Side-chain swaps in a minibinder against a DUF3303 family protein

The target is a DUF3303 family protein from a Saprospiraceae bacterium, and the sequence used here may be just one domain of it.

Target sequence: MTFLVIEKFNKDKIKLLYQRLEKEGRLMPEGIEYISSWIDIDITTCYQIVKGANIGQIQEWLTRWAGFAEFEIIPVIDSATASKIVLSEESQELKFC

The starting design is a helical minibinder of 63 residues: STERYIEYARLDRLAMRLGKDLSPEAKVILYRYLDSLMEDEDITLDEIAEKIKEKVEELKKAQ

Backbone model:
């Protein structure tokens, strides 16, 4: 499953976060695949795309970064998949999200 | 299938919504429990949803 992880930095720990990232990497447990990450130009929020088998794996990863940011986990689909859902007759049942 | 993927993603969102005020450690317990339920071939999605609600109540009492 693909997840968007939104990471709102603790402003007092941004430098410490990047120092740890440089020294130790992302600290992803086995089963999480890094895809991409994007930071806003003011360096307040990271938008990270990862693949994981399960949400429990994602939460375990984020516990390793507790205190450095607030986290939101969003299950996502790509645009091609969303287009197929919207344009098919079966997509009418998905409007209750 | 895409439909099954969406159904599982909705269960993830339910667990996250009900467990939003749990400690980080309690969230790990809850989400791992959900993951184990979704691997069980003999359980329905409605049964998973009910078990998640029960687990959230249990974890809230333990905090």

The target's site combines strand residues, including M1, F3, I73 and P75, with a helical stretch from I55 to T63, flanked by the loop residues N54 and A66. Another helix contributes I85. The binder faces this surface with its first two helices.

All structures and outcomes here are computed predictions, and none has been checked by experiment. Each variant is compared with the incumbent, the best design up to that point.

Does Y5E impair predicted binding to the target? Yes, binding is predicted to suffer. In the first helix, binder Y5 packs against target M1 and I77 and hydrogen-bonds to the backbone of target T2 and V76. The variant cannot be placed reliably, but a short, charged glutamate is probably a poor substitute for a ring on this nonpolar patch.

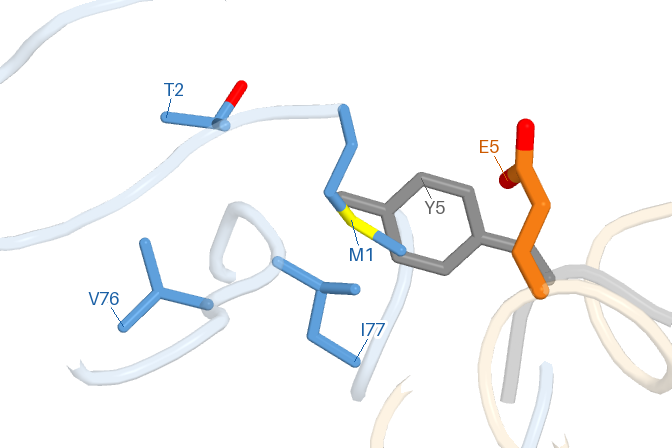
Y5E beside target M1, T2, V76 and I77, with the old side chain gray, the new one orange and target residues blue. Throughout, dashed lines are the polar contacts of just the one model drawn; the discussion ignores those that don't recur across predictions.

How would you characterise the impact of T2E with A9S on the bound state? It is predicted to be greatly destabilised. Both sit in the first helix, where binder T2 rests on target I85 and binder A9 on target M1 and P75. The new arrangement is uncertain. Each swap adds polarity beside nonpolar groups, so either could be responsible.

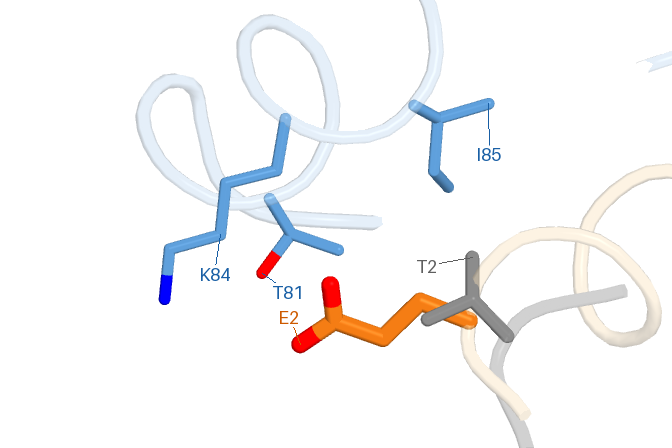
T2E near target T81, K84 and I85.

Could you check whether Y5F with R32G gives the target a stronger partner than the incumbent? No, the prediction is a weaker one, with no dependable pose. Phenylalanine lacks the hydroxyl that binder Y5 can offer the target backbone. Glycine removes the salt bridge from binder R32 to target E60 and may also loosen the second helix. Their effects cannot be separated here.

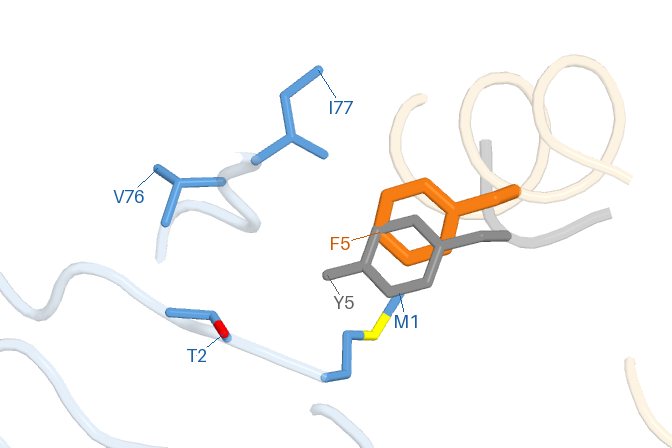
Y5F beside target M1, T2, V76 and I77.

Does Y31F impair predicted binding? Yes, severely. Binder Y31, in the second helix, lies against target I55 and Q59, and the variant finds no convincing placement. Only a hydroxyl is removed, which suggests that the polar tip matters. The incumbent shows no hydrogen bond from it, however, so the contacts do not explain the size of the loss.

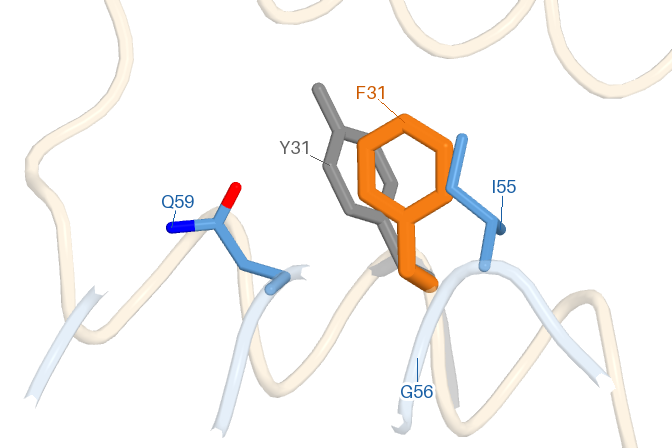
Y31F laid onto the incumbent's pose, with target I55, G56 and Q59.

What impact does K27R have on the bound state? The model predicts destabilisation. Binder K27, in the second helix, packs against target Q59, while the arginine variant's position is unresolved. The positive charge is preserved, so the broader guanidinium group may fit less well than lysine's slim tip.

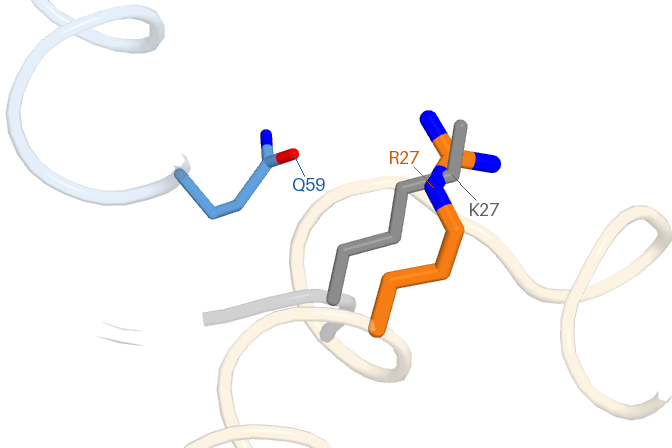
K27R next to target Q59.

Does R10I give the target a stronger partner? No, a much weaker one is predicted. Binder R10, in the first helix, has no lasting contact with the target, and the variant has no reliable pose, so the contacts offer no explanation.

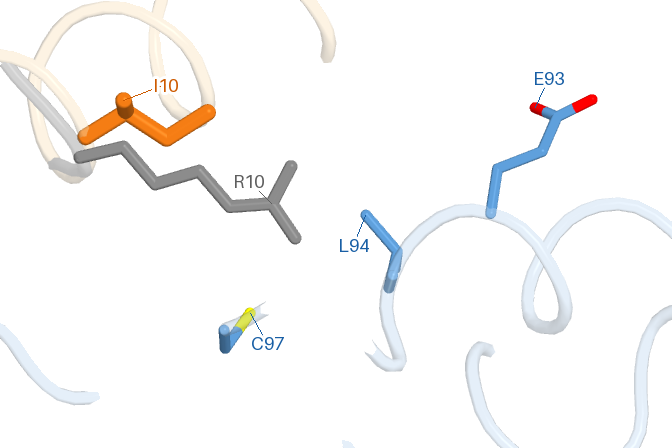
R10I laid onto the incumbent's pose, with target E93, L94 and C97.

Does D12M impair predicted binding? No, it improves predicted binding. Binder D12, in the first helix, touches only target I55, whereas methionine reaches target M1, F3, I55 and P75. A flexible, nonpolar chain probably suits this hydrophobic cluster better than a carboxylate, which is costly to strip of water.

Other contacts shift too. Binder Y8 gains packing on target M1 and a hydrogen bond to the backbone of target I55, and binder P24 meets target T63. Binder Y5 loses its bond to the backbone of target T2, while binder I6 and A9 leave target I85 and M1, respectively. D12M is carried forward.

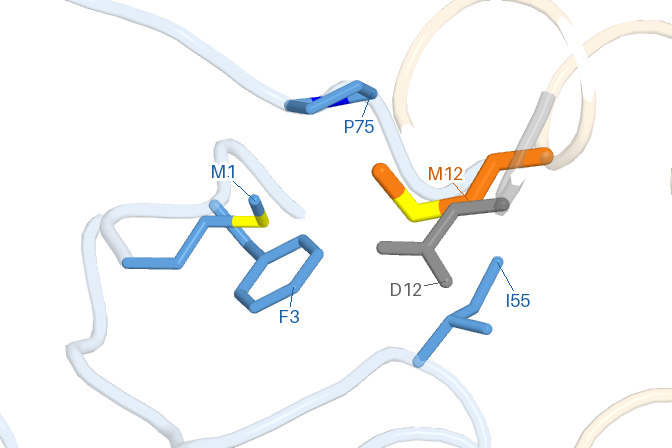
D12M among target M1, F3, I55 and P75.

How would you characterise the impact of Y8M with M16Q? The bound state is predicted to be greatly stabilised. Both lie in the first helix. Binder Y8 packs on target M1 and N54 and bonds to the backbone of target I55, but its replacement only grazes target M1. Binder Q16 keeps the old methionine's packing on target I55 and I73 and adds a hydrogen bond to the I73 backbone.

Glutamine is close to methionine in length, and its amide can satisfy an exposed backbone group. That is a plausible source of the gain, though neither swap is tested alone. Both join D12M in the incumbent.

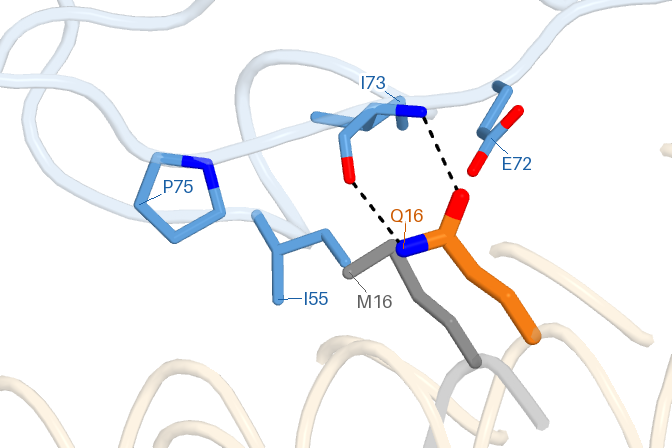
M16Q beside target I55, E72, I73 and P75.

Could you check whether R32L makes a stronger partner? No, it makes a far weaker one in the prediction. In the current incumbent, binder R32 hydrogen-bonds to target N54, packs on target G56 and Q57, and forms a salt bridge with target E60. Leucine retains only the G56 contact. This polar surface appears to favor arginine's reach and charge.

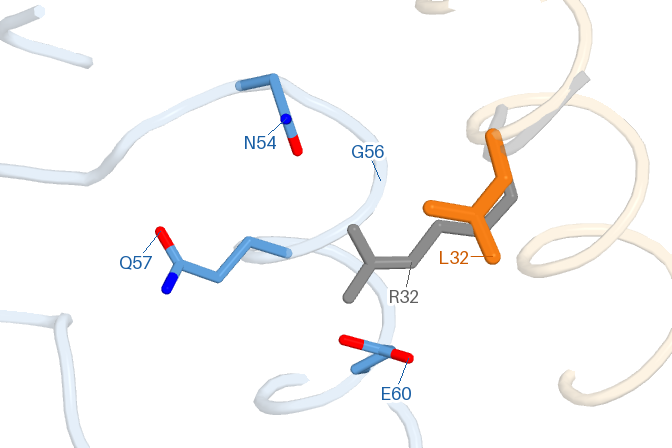
R32L with target N54, G56, Q57 and E60.

Does D35N impair predicted binding? Yes, and by a wide margin. Binder D35, in the second helix, packs on target N54 and accepts a hydrogen bond from the backbone of target G56. Asparagine stays against N54 and bonds to it, but loses the backbone bond. Binder R32 also lets go of target N54 and G56, and binder M12 of target F3. A carboxylate probably suits the backbone NH at the start of this target helix better than a neutral amide does.

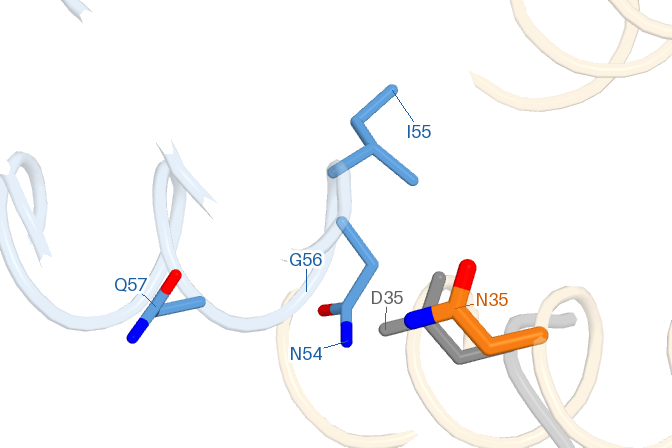
D35N with target N54, I55, G56 and Q57.

What impact do E3K and Y5F have on the bound state? It is predicted to be essentially unaltered. In the first helix, binder K3 picks up a contact with target L94 that E3 lacks. Binder Y5 by now has no steady hold on the target, and neither does F5. The added contact brings no evident benefit, and the incumbent stays.

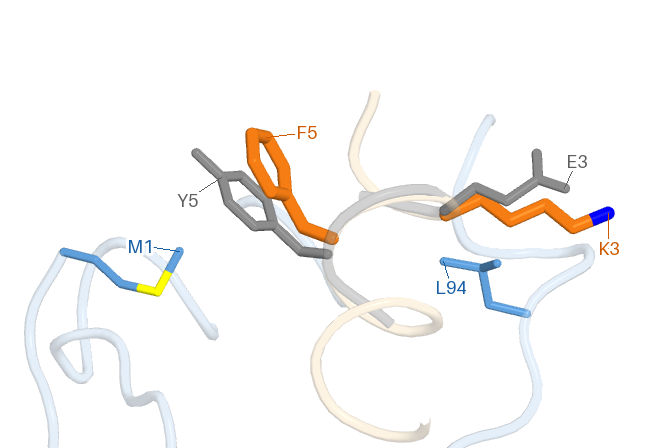
E3K and Y5F with target M1 and L94.

Does Y5F with E54A give the target a stronger partner? No, an equivalent one is predicted. Binder F5 settles against target M1, P75 and I77, where Y5 makes no steady contact. Binder position 54, in the third helix, stays clear of the target before and after. The extra packing is not enough to displace the incumbent.

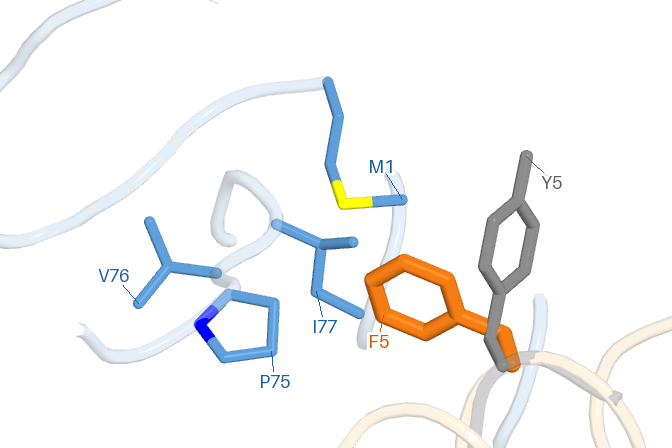
Y5F beside target M1, P75, V76 and I77.

Does I29E with E47Q impair predicted binding? No, it is left about as it was. These binder positions, in the second and third helices, make no steady target contact in either form. Binder R32 shifts from target N54, G56 and Q57 to pack against target E60, so its exact arrangement seems to have some latitude. Neither swap is kept.

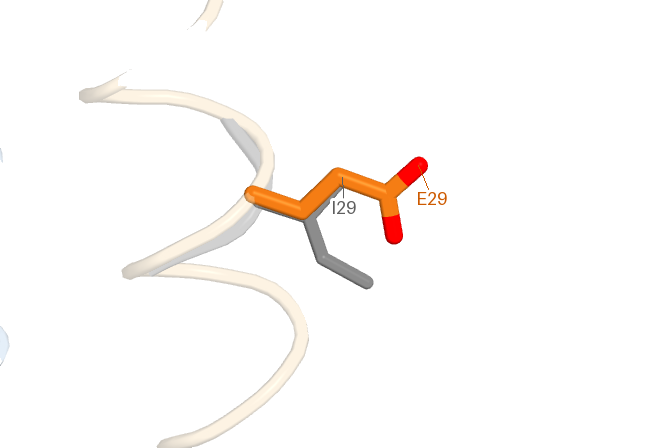
I29E, with no target residue close enough to be drawn.

How would you characterise the impact of Q16Y with Y31W? The bound state is predicted to be severely destabilised, and the pose becomes uncertain. Tyrosine replaces the binder glutamine that bonds to the backbone of target I73, while tryptophan enlarges the ring lying on target I55 and Q59. Both positions border I55, so crowding is plausible, but either swap could be the cause.

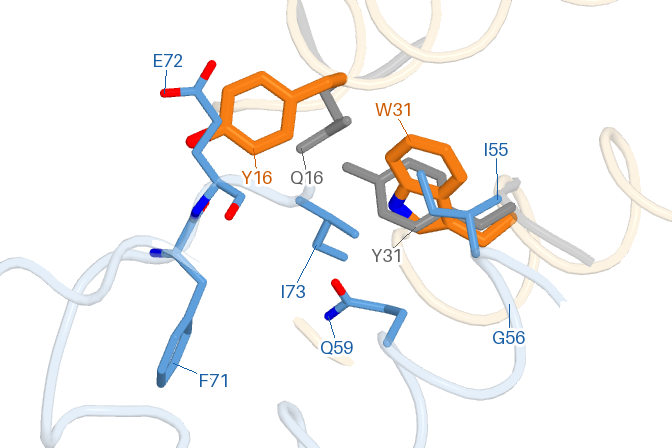
Q16Y and Y31W laid onto the incumbent's pose, with target I55, G56, Q59, F71, E72 and I73.

Could you check whether Y5F alone makes a stronger partner? No, the predicted partner is equivalent. Binder F5 touches target I77, whereas Y5 has no persistent contact. The hydroxyl appears dispensable in this incumbent, though that need not hold for the starting design, where Y5 bonds to the target backbone. The swap is not adopted.

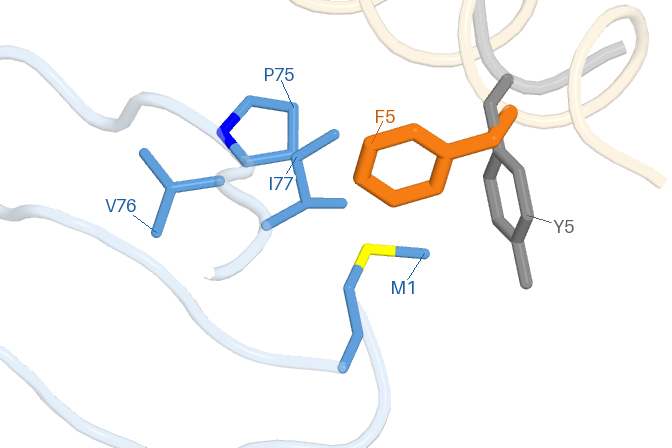
Y5F alone, near target M1, P75, V76 and I77.

Does K27W impair predicted binding? Yes, heavily. Binder K27 packs on target Q59, and with tryptophan there the complex has no trustworthy pose. Taken with K27R, this suggests that the spot favors a slender chain over a broad, flat group, charged or not.

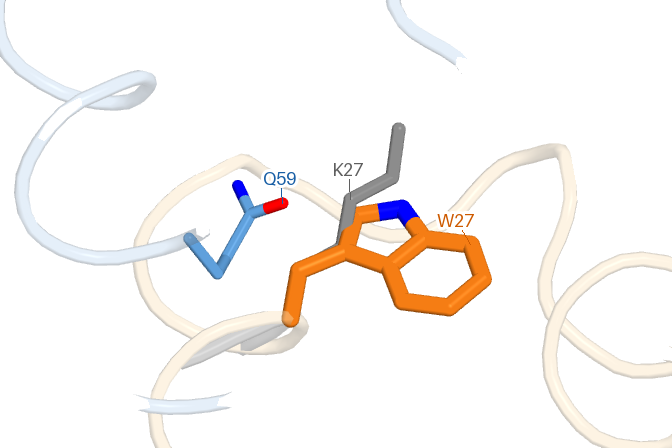
K27W laid onto the incumbent's pose, next to target Q59.

What impact do Y31N and L34Y have on the bound state? A large destabilisation is predicted. In the second helix, asparagine removes the binder ring that covers target I55 and Q59, while tyrosine adds bulk where binder L34 only brushes target I55. The variant cannot be placed with any certainty, and lost packing, crowding or both could be responsible.

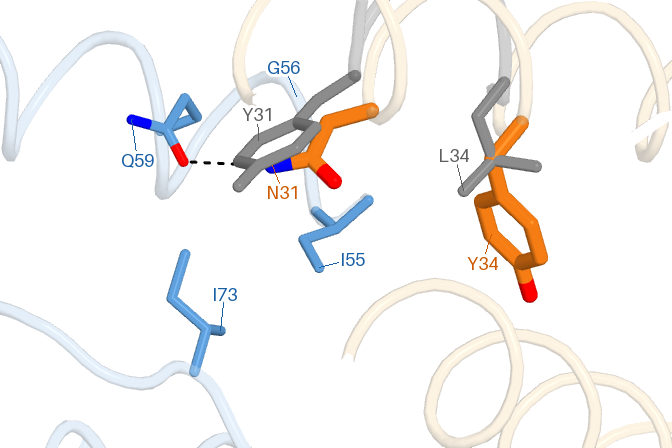
Y31N and L34Y with target I55, G56, Q59 and I73.

The best design overall carries Y8M, D12M and M16Q. It is predicted to bind far better than the starting design, and its interface is modelled with confidence.

Final sequence: STERYIEMARLMRLAQRLGKDLSPEAKVILYRYLDSLMEDEDITLDEIAEKIKEKVEELKKAQ

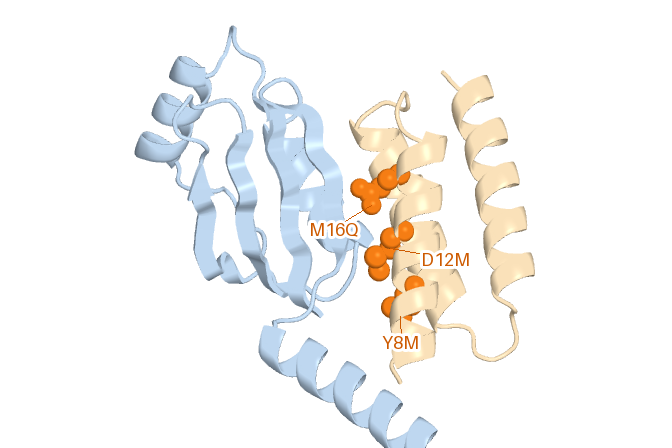
The final complex, with the target pale blue, the binder pale orange and the side chains that differ from the start as orange spheres.

For this target, the predictions favor a flexible, nonpolar side chain at binder position 12, reaching target M1, F3, I55 and P75. At binder position 16, they favor a glutamine that packs and also bonds to the backbone of target I73, although its benefit is seen only together with Y8M.

On the binder's second helix, they favor a slim lysine at 27 against target Q59, tyrosine at 31 over target I55 and Q59, arginine at 32 reaching target E60, and aspartate at 35 on the backbone of target G56. Binder T2, P24 and V28 supply further packing.

The predictions argue against bulkier groups at binder position 27, removing the charge at 32 or 35, and even the small change to phenylalanine at 31. They also disfavor isoleucine at 10, although the arginine there makes no steady contact. Binder position 5 accepts either tyrosine or phenylalanine in the final design, but glutamate there weakens the starting design's predicted binding.